A lone tyrosine, set on a helix, is the only aromatic residue in the site considered here. The site belongs to an EndoU domain-containing protein from Bacillus, and the binder is a 124-residue nanobody.

Target sequence, possibly a single domain: MLDTSLTIGGAFFPKDWNRVQVVDSIKEAYTNRVQIAPNKYVGQTSSGFKVEMIIENGEITTAYPKYTRR

Starting nanobody: QVQLQESGGGLVQPGGSLRLSCAASGRTDGSFAAGWFRQAPGKGREFVASINLLVGGTDYTDSVKGRFTISRDNAKNTMYLQMNNLKPEDTATYYCARWWSFRRSRSDKSPDHWGQGTQVTVSS

Predicted complex (target, then binder):
């Protein structure tokens, strides 16, 4: 039986975001994605940060924001 | 907040084909995966197929592999189940389902939203 789980770094997304906002941010980043390593992608979001994603076998298995340090 | 409506069920002879549709309306932006379960009379609801709506990864129960194909049209917020070479054992009420999170599984306890069901009957 296939049981696919996604680990979301919820502690890294804005704390006042609900699940829909988190999922939408990941969808946006996927649309804008570029590959940076095997199975690893990054995409810009309209919220001012990028989201890194691990994508394996047609599934996003991990997603977390990458904030600019400034 | 999301509404799911199945269509395309019906009566078909063994070896025939049907295409089920599941249209989503309302707020769909939280859904990441969609799929189909089925329930024959007197039995539990069993997993048939699922698809990651964004990336396109699919999963099928063994008894339908090679005969059923799940697909999606994100512009229409609709997913499809093409059922070919139908057998009497495929007779059931077919339910579409959606997962709000990125999680999906074959468990009938895992989906967040269900449709009302459409009947598929395969009989001579």
């Amino acid at each position: 039986m296939l049981d696919t789980s996604l680990t979301i770094g919820g502690a890294f997304f804005p704390k006042d975001w609900n699940r829909v906002q988190v999922v939408d941010s990941i969808k946006e980043a996927y649309t804008n994605r570029v590959q940076i390593a095997p199975n690893k992608y990054v995409g810009q979001t309209s919220s001012g940060f990028k989201v890194e994603m691990i994508i394996e076998n047609g599934e996003i298995t991990t997603a977390y924001p990458k904030y600019t340090r400034r | 907040q999301v509404q799911l409506q199945e269509s395309g069920g019906g009566l078909v002879q063994p070896g025939g084909s049907l295409r089920l549709s599941c249209a989503a309306s309302g707020r769909t932006d939280g859904s990441f995966a969609a799929g189909w379960f089925r329930q024959a009379p007197g039995k539990g609801r069993e997993f048939v197929a699922s698809i990651n709506l964004l990336v396109g990864g699919t999963d099928y129960t063994d008894s339908v592999k090679g005969r059923f194909t799940i697909s999606r049209d994100n512009a229409k917020n609709t997913m499809y189940l093409q059922m070919n070479n139908l057998k009497p054992e495929d007779t059931a009420t077919y339910y579409c389902a959606r997962w709000w999170s990125f999680r999906r599984s074959r468990s009938d306890k895992s989906p967040d939203h269900w449709g009302q069901g459409t009947q598929v009957t395969v009989s001579s």

Residues are numbered sequentially along each chain, not by an antibody scheme. Every structure and effect described comes from a computational prediction, not a measurement. Each step mutates the parent, the best design so far.

## Step 1: G30L and L54Y

G30 lies in the binder's CDR1 and L54 in CDR2. Their contacts are unknown, because the starting design cannot be placed reliably on the target. According to the structural model, G30L with L54Y decreases binding. The variant's placement is also uncertain, so contacts offer no explanation.

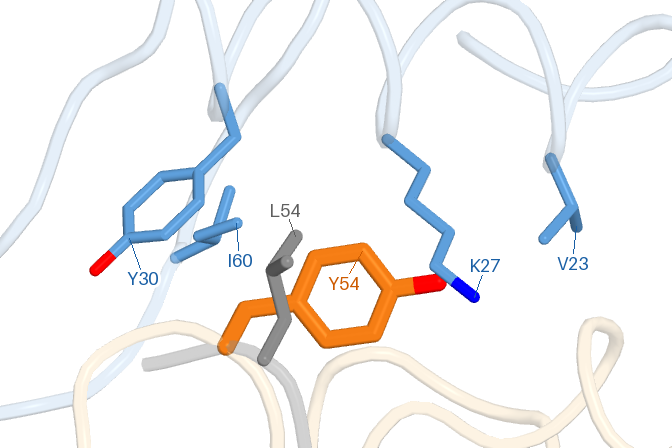
L54Y near target V23, K27, Y30 and I60, with the old side chain gray, the new one orange and target residues blue. The close-ups each come from a single predicted structure, whose polar contacts are dashed; the text counts only contacts that most of the models share.

## Step 2: V55N and F102V

V55N makes a CDR2 residue polar, and F102V removes a ring from CDR3. Neither original residue has known partners. Our model suggests that the pair hinders recognition of the target. No dependable binding geometry emerges to show why.

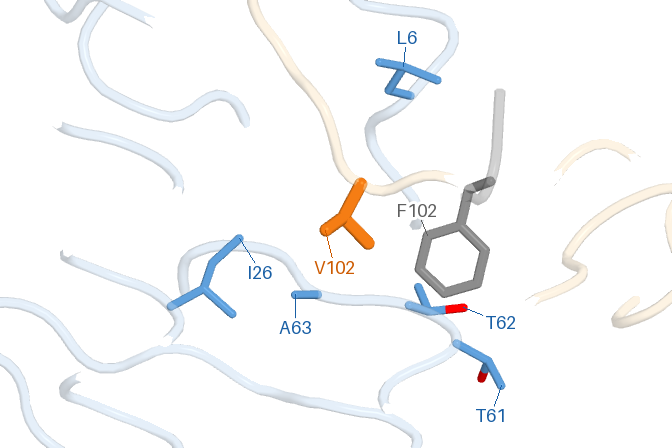
F102V near target L6, I26, T61, T62 and A63, with the old binder laid onto the new pose.

## Step 3: G57Y

G57Y replaces a flexible CDR2 glycine, its contacts undefined, with a large aromatic residue. The predicted outcome is a loss of affinity. The complex remains unresolved, and the starting design stays the parent.

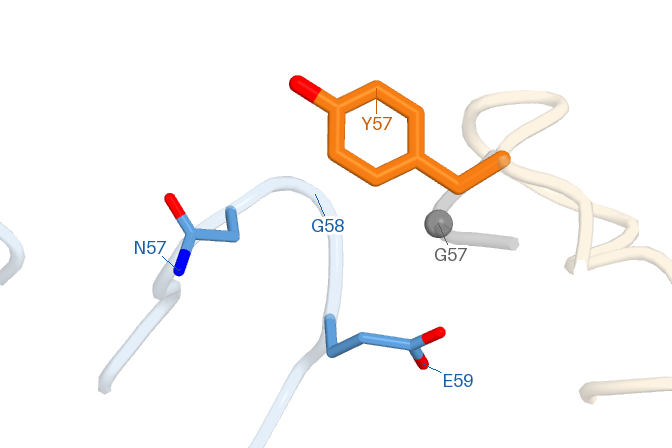
G57Y beside target N57, G58 and E59.

## Step 4: L54I

Here L54I is examined, which shifts a side-chain branch toward the backbone at a position with no assigned contacts. Predicted binding is enhanced, and the variant becomes the parent. The nanobody now adopts a definite pose, with I54 against target I26, K27 and Y30 on the helix and I60 on a strand. Since the two side chains are isomers, shape probably accounts for the gain.

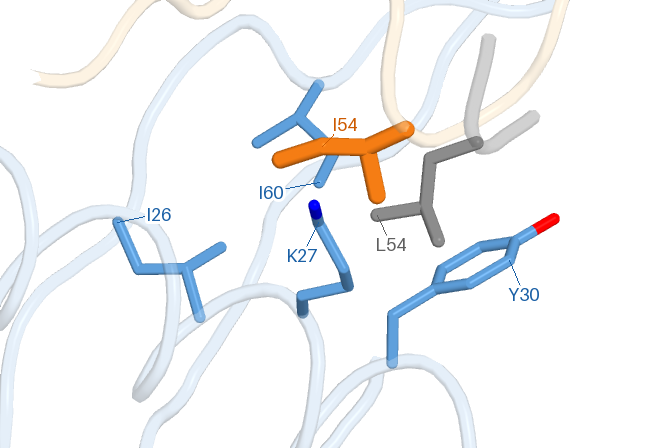
L54I among target I26, K27, Y30 and I60.

## Step 5: G30E and G56T

Binder G30 grazes target R19, V20 and V23, while G56 in CDR2 has no lasting partner. G30E with G56T is expected to lower affinity. The pose becomes uncertain despite the acid introduced near target R19. Either glycine may be needed for its small size or flexibility.

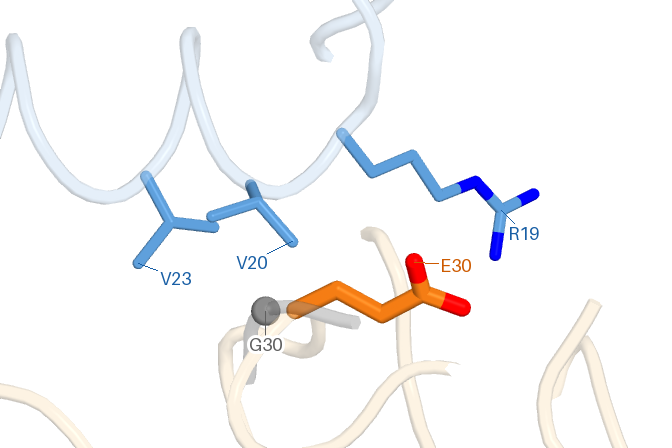
G30E near target R19, V20 and V23.

## Step 6: T28R and I54E

T28 in CDR1 brushes target V20, and binder I54 rests on target I26, K27, Y30 and I60. T28R with I54E greatly weakens modelled binding, and the defined pose disappears. Burying a charge in a largely nonpolar patch is a plausible cause, although T28R may contribute.

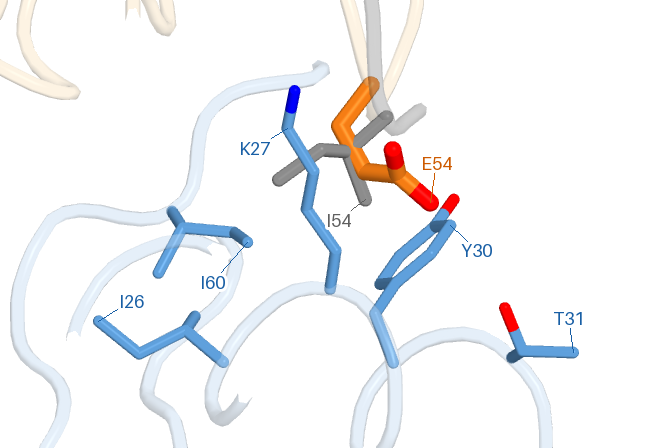
I54E among target I26, K27, Y30, T31 and I60.

## Step 7: F32W and V55W

F32 in CDR1 contacts target V23 and I26, and binder V55 meets target Y30, E59 and I60. According to the structural model, F32W with V55W sharply decreases binding. No reliable placement remains, perhaps because one or both tryptophans are too bulky.

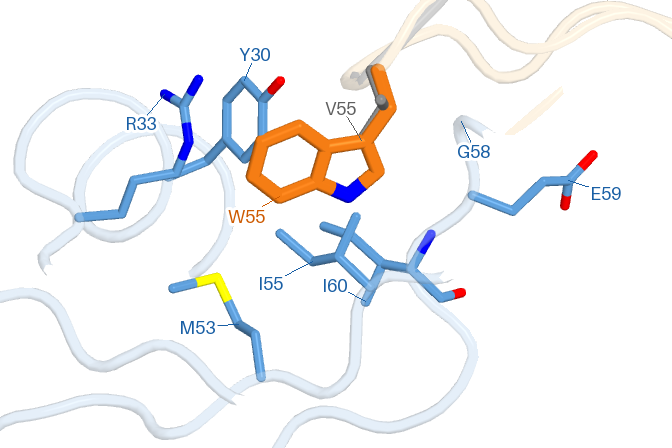
V55W near target Y30, E59 and I60, with the variant laid onto the parent's pose.

## Step 8: S101H

S101H alters a CDR3 serine that makes no consistent target contact. Our model suggests that it has little effect on recognition, and the parent is retained. Histidine finds no steady partner either. The binder's D29 backbone gains a hydrogen bond to target R19, while binder W100 loses target V22 and binder D112 loses its salt bridge to R19. These shifts may roughly cancel.

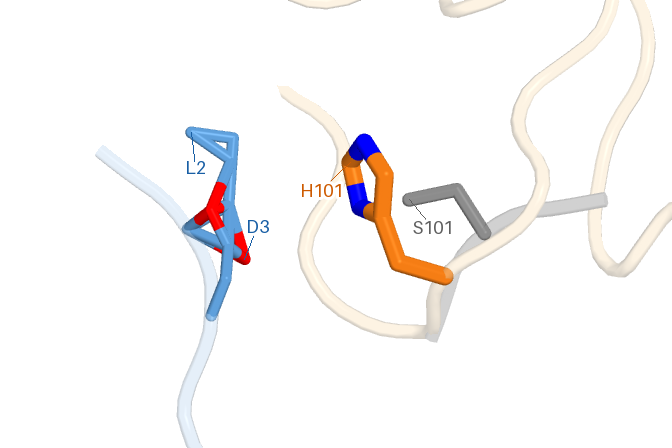
S101H with target L2 and D3.

## Step 9: F32L and R103G

F32L shrinks the side chain lying on target V23 and I26, and R103G removes a CDR3 arginine with no stable contact. The predicted outcome is a gain of affinity, and both mutations are carried forward.

L32 keeps only V23. The G103 backbone forms hydrogen bonds with target E59 and the backbone of target I60. Binder V55 reaches target I55, and binder R104 trades its salt bridge with E59 for a hydrogen bond to the target's N57 backbone. Glycine may let CDR3 approach the strand more closely, but the two mutations' effects cannot be separated.

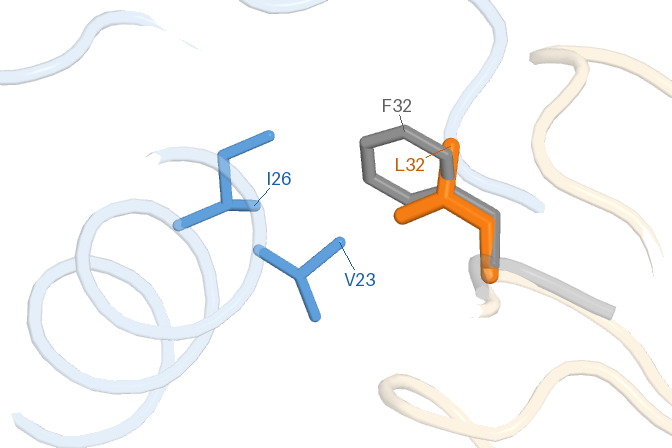
F32L beside target V23 and I26.

## Step 10: N52Q

Here N52Q is examined, lengthening a CDR2 side chain that touches and hydrogen-bonds to target E59. Predicted binding is essentially unaffected, so the parent stands. Q52 contacts target E59 and I60 and hydrogen-bonds to the I60 backbone. Losses elsewhere may offset this: binder V55 leaves target I55, binder F102 leaves target I26, and binder G103 loses its backbone bond to I60.

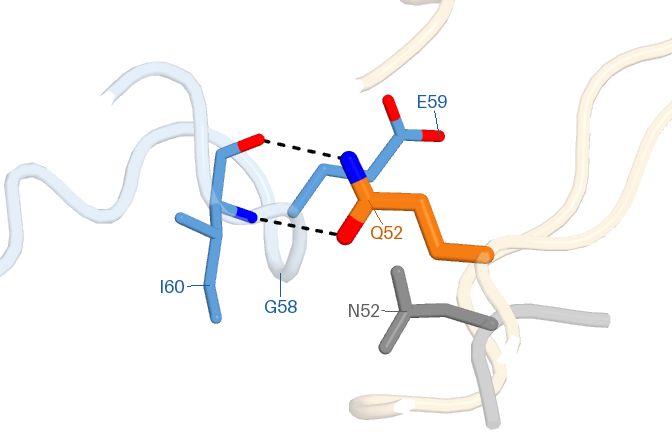
N52Q beside target G58, E59 and I60.

## Step 11: G30P

Binder G30 lies in glancing contact with target R19, V20 and V23. G30P is expected to lower affinity substantially. Proline presses against all three, but binder L32, I54 and V55 lose target V23, Y30 and I55, respectively. The rigid ring probably disturbs how the loops sit, showing that closer local packing can come at the expense of the wider interface.

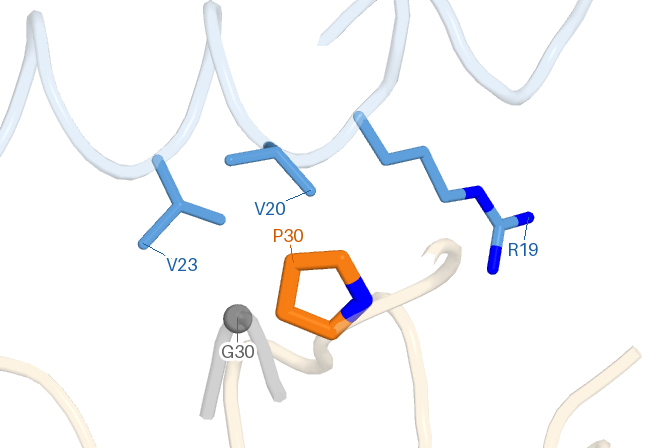
G30P against target R19, V20 and V23.

## Step 12: L32I

Binder L32 rests on target V23. L32I has no appreciable effect on computed binding, and leucine stays. Isoleucine only skims V23, suggesting that tight packing here matters little.

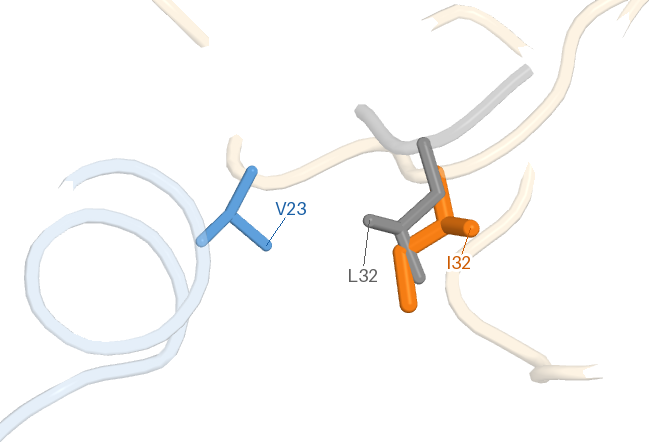
L32I beside target V23.

## Step 13: G30F and G57Q

Binder G30 lightly touches target R19, V20 and V23, and binder G57 shares a backbone hydrogen bond with target G58. According to the structural model, G30F with G57Q greatly decreases binding. The pose is no longer trustworthy. Crowding at position 30 would fit the earlier leucine, glutamate and proline variants, though G57Q may share the blame.

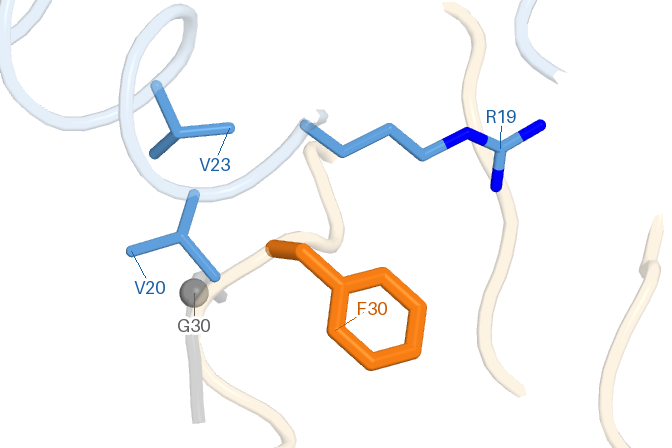
G30F near target R19, V20 and V23.

## Step 14: N52Q and G57Y

In the parent, N52 contacts and hydrogen-bonds to target E59, and G57 bonds to the target's G58 backbone. Our model suggests that N52Q with G57Y enhances recognition, and both enter the parent.

Q52 touches target I60 and hydrogen-bonds to its backbone, while Y57 lies across target G58 and E59. Binder I54 gains target V23 but loses I60, and binder L32 and V55 lose target V23 and I55, respectively. Because N52Q alone is neutral on the same parent, the tyrosine's packing probably supplies the gain, perhaps together with Q52. G57Y is unfavorable in step 3, so its value seems to depend on the surrounding interface.

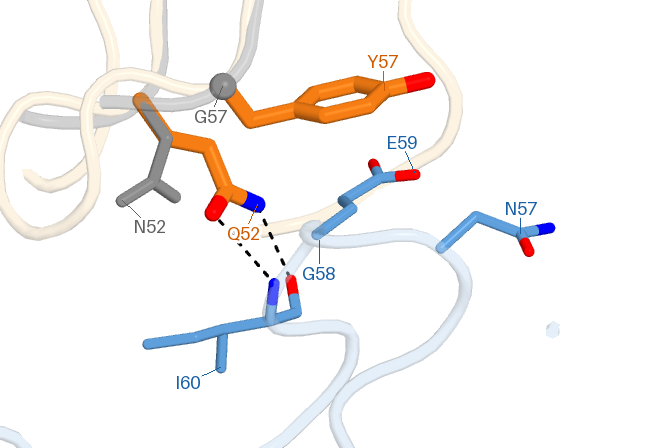
N52Q and G57Y near target N57, G58, E59 and I60, with the old binder laid onto the new pose.

## Step 15: D29G and V55T

D29G removes a CDR1 acid that grazes target V20. V55T exchanges a methyl for a hydroxyl in the side chain touching target Y30 and I60. The predicted outcome is a gain of affinity, and both are kept. T55 preserves those contacts, G29 brushes target V20 and V23, and binder R27 now settles on V20. A more flexible CDR1 may fit the helix better, but neither mutation is tested alone.

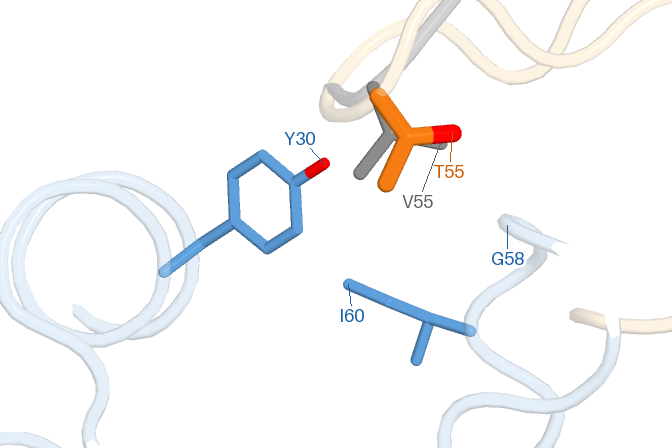
V55T near target Y30, G58 and I60.

## Step 16: Q52L

Here Q52L is examined, replacing the glutamine that touches target I60 and hydrogen-bonds to its backbone. Predicted binding is greatly diminished. Leucine meets target E59 instead, as does binder R104, and binder T55 bonds to the target's G58 backbone. These contacts apparently cannot replace a side-chain hydrogen bond to the strand, which both asparagine and glutamine provide.

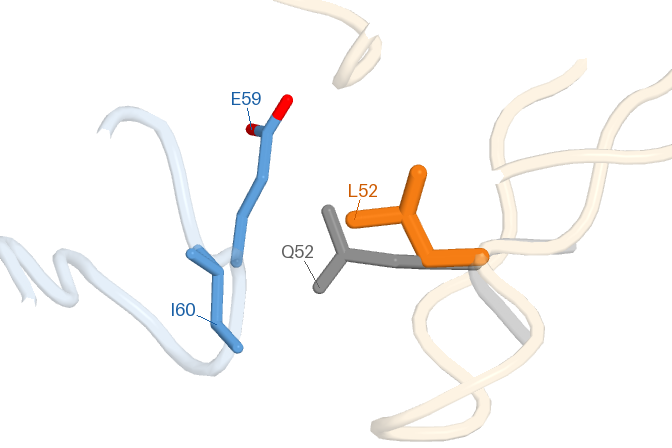
Q52L beside target E59 and I60.

## What the target wants

The best design is that of step 15, carrying D29G, F32L, N52Q, L54I, V55T, G57Y and R103G. It has a confidently modelled interface and is predicted to bind far better than the start.

Final sequence: QVQLQESGGGLVQPGGSLRLSCAASGRTGGSLAAGWFRQAPGKGREFVASIQLITGYTDYTDSVKGRFTISRDNAKNTMYLQMNNLKPEDTATYYCARWWSFGRSRSDKSPDHWGQGTQVTVSS

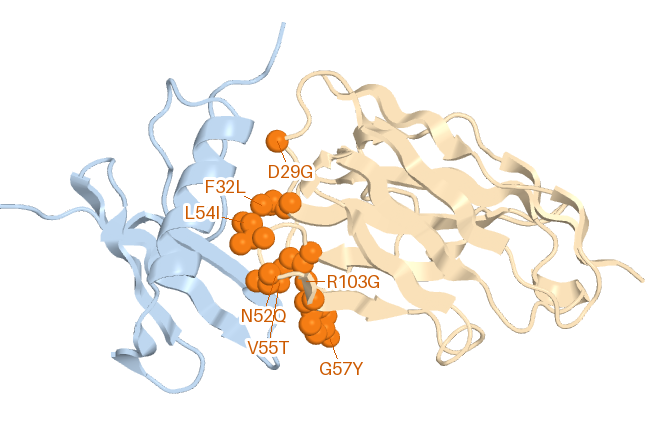
The final complex, with the target pale blue, the binder pale orange and side chains that differ from the start as orange spheres.

The predictions favor nonpolar coverage of the target's helix and neighboring strand. In the final model, binder I54 spans target V23, I26, K27, Y30 and I60, with the compact T55 also on Y30 and I60. Binder R27 and L32 cover target V20 and V23, respectively. In CDR3, W100 contacts target L6, I8, R19, V22 and V23, F102 contacts target I8 and I60 through A63, and D112 forms a salt bridge with target R19, although none of these three is mutated alone.

Along the strand, the predictions favor a hydrogen-bonding amide at binder position 52, tyrosine at 57 alongside Q52, and glycine at 103, introduced with L32, whose backbone bonds to target E59. They favor keeping glycine at binder position 30 and avoiding leucine at 52. Less certainly, since the evidence comes from paired mutations, they argue against a charged or aromatic residue at 54 and tryptophans at 32 and 55.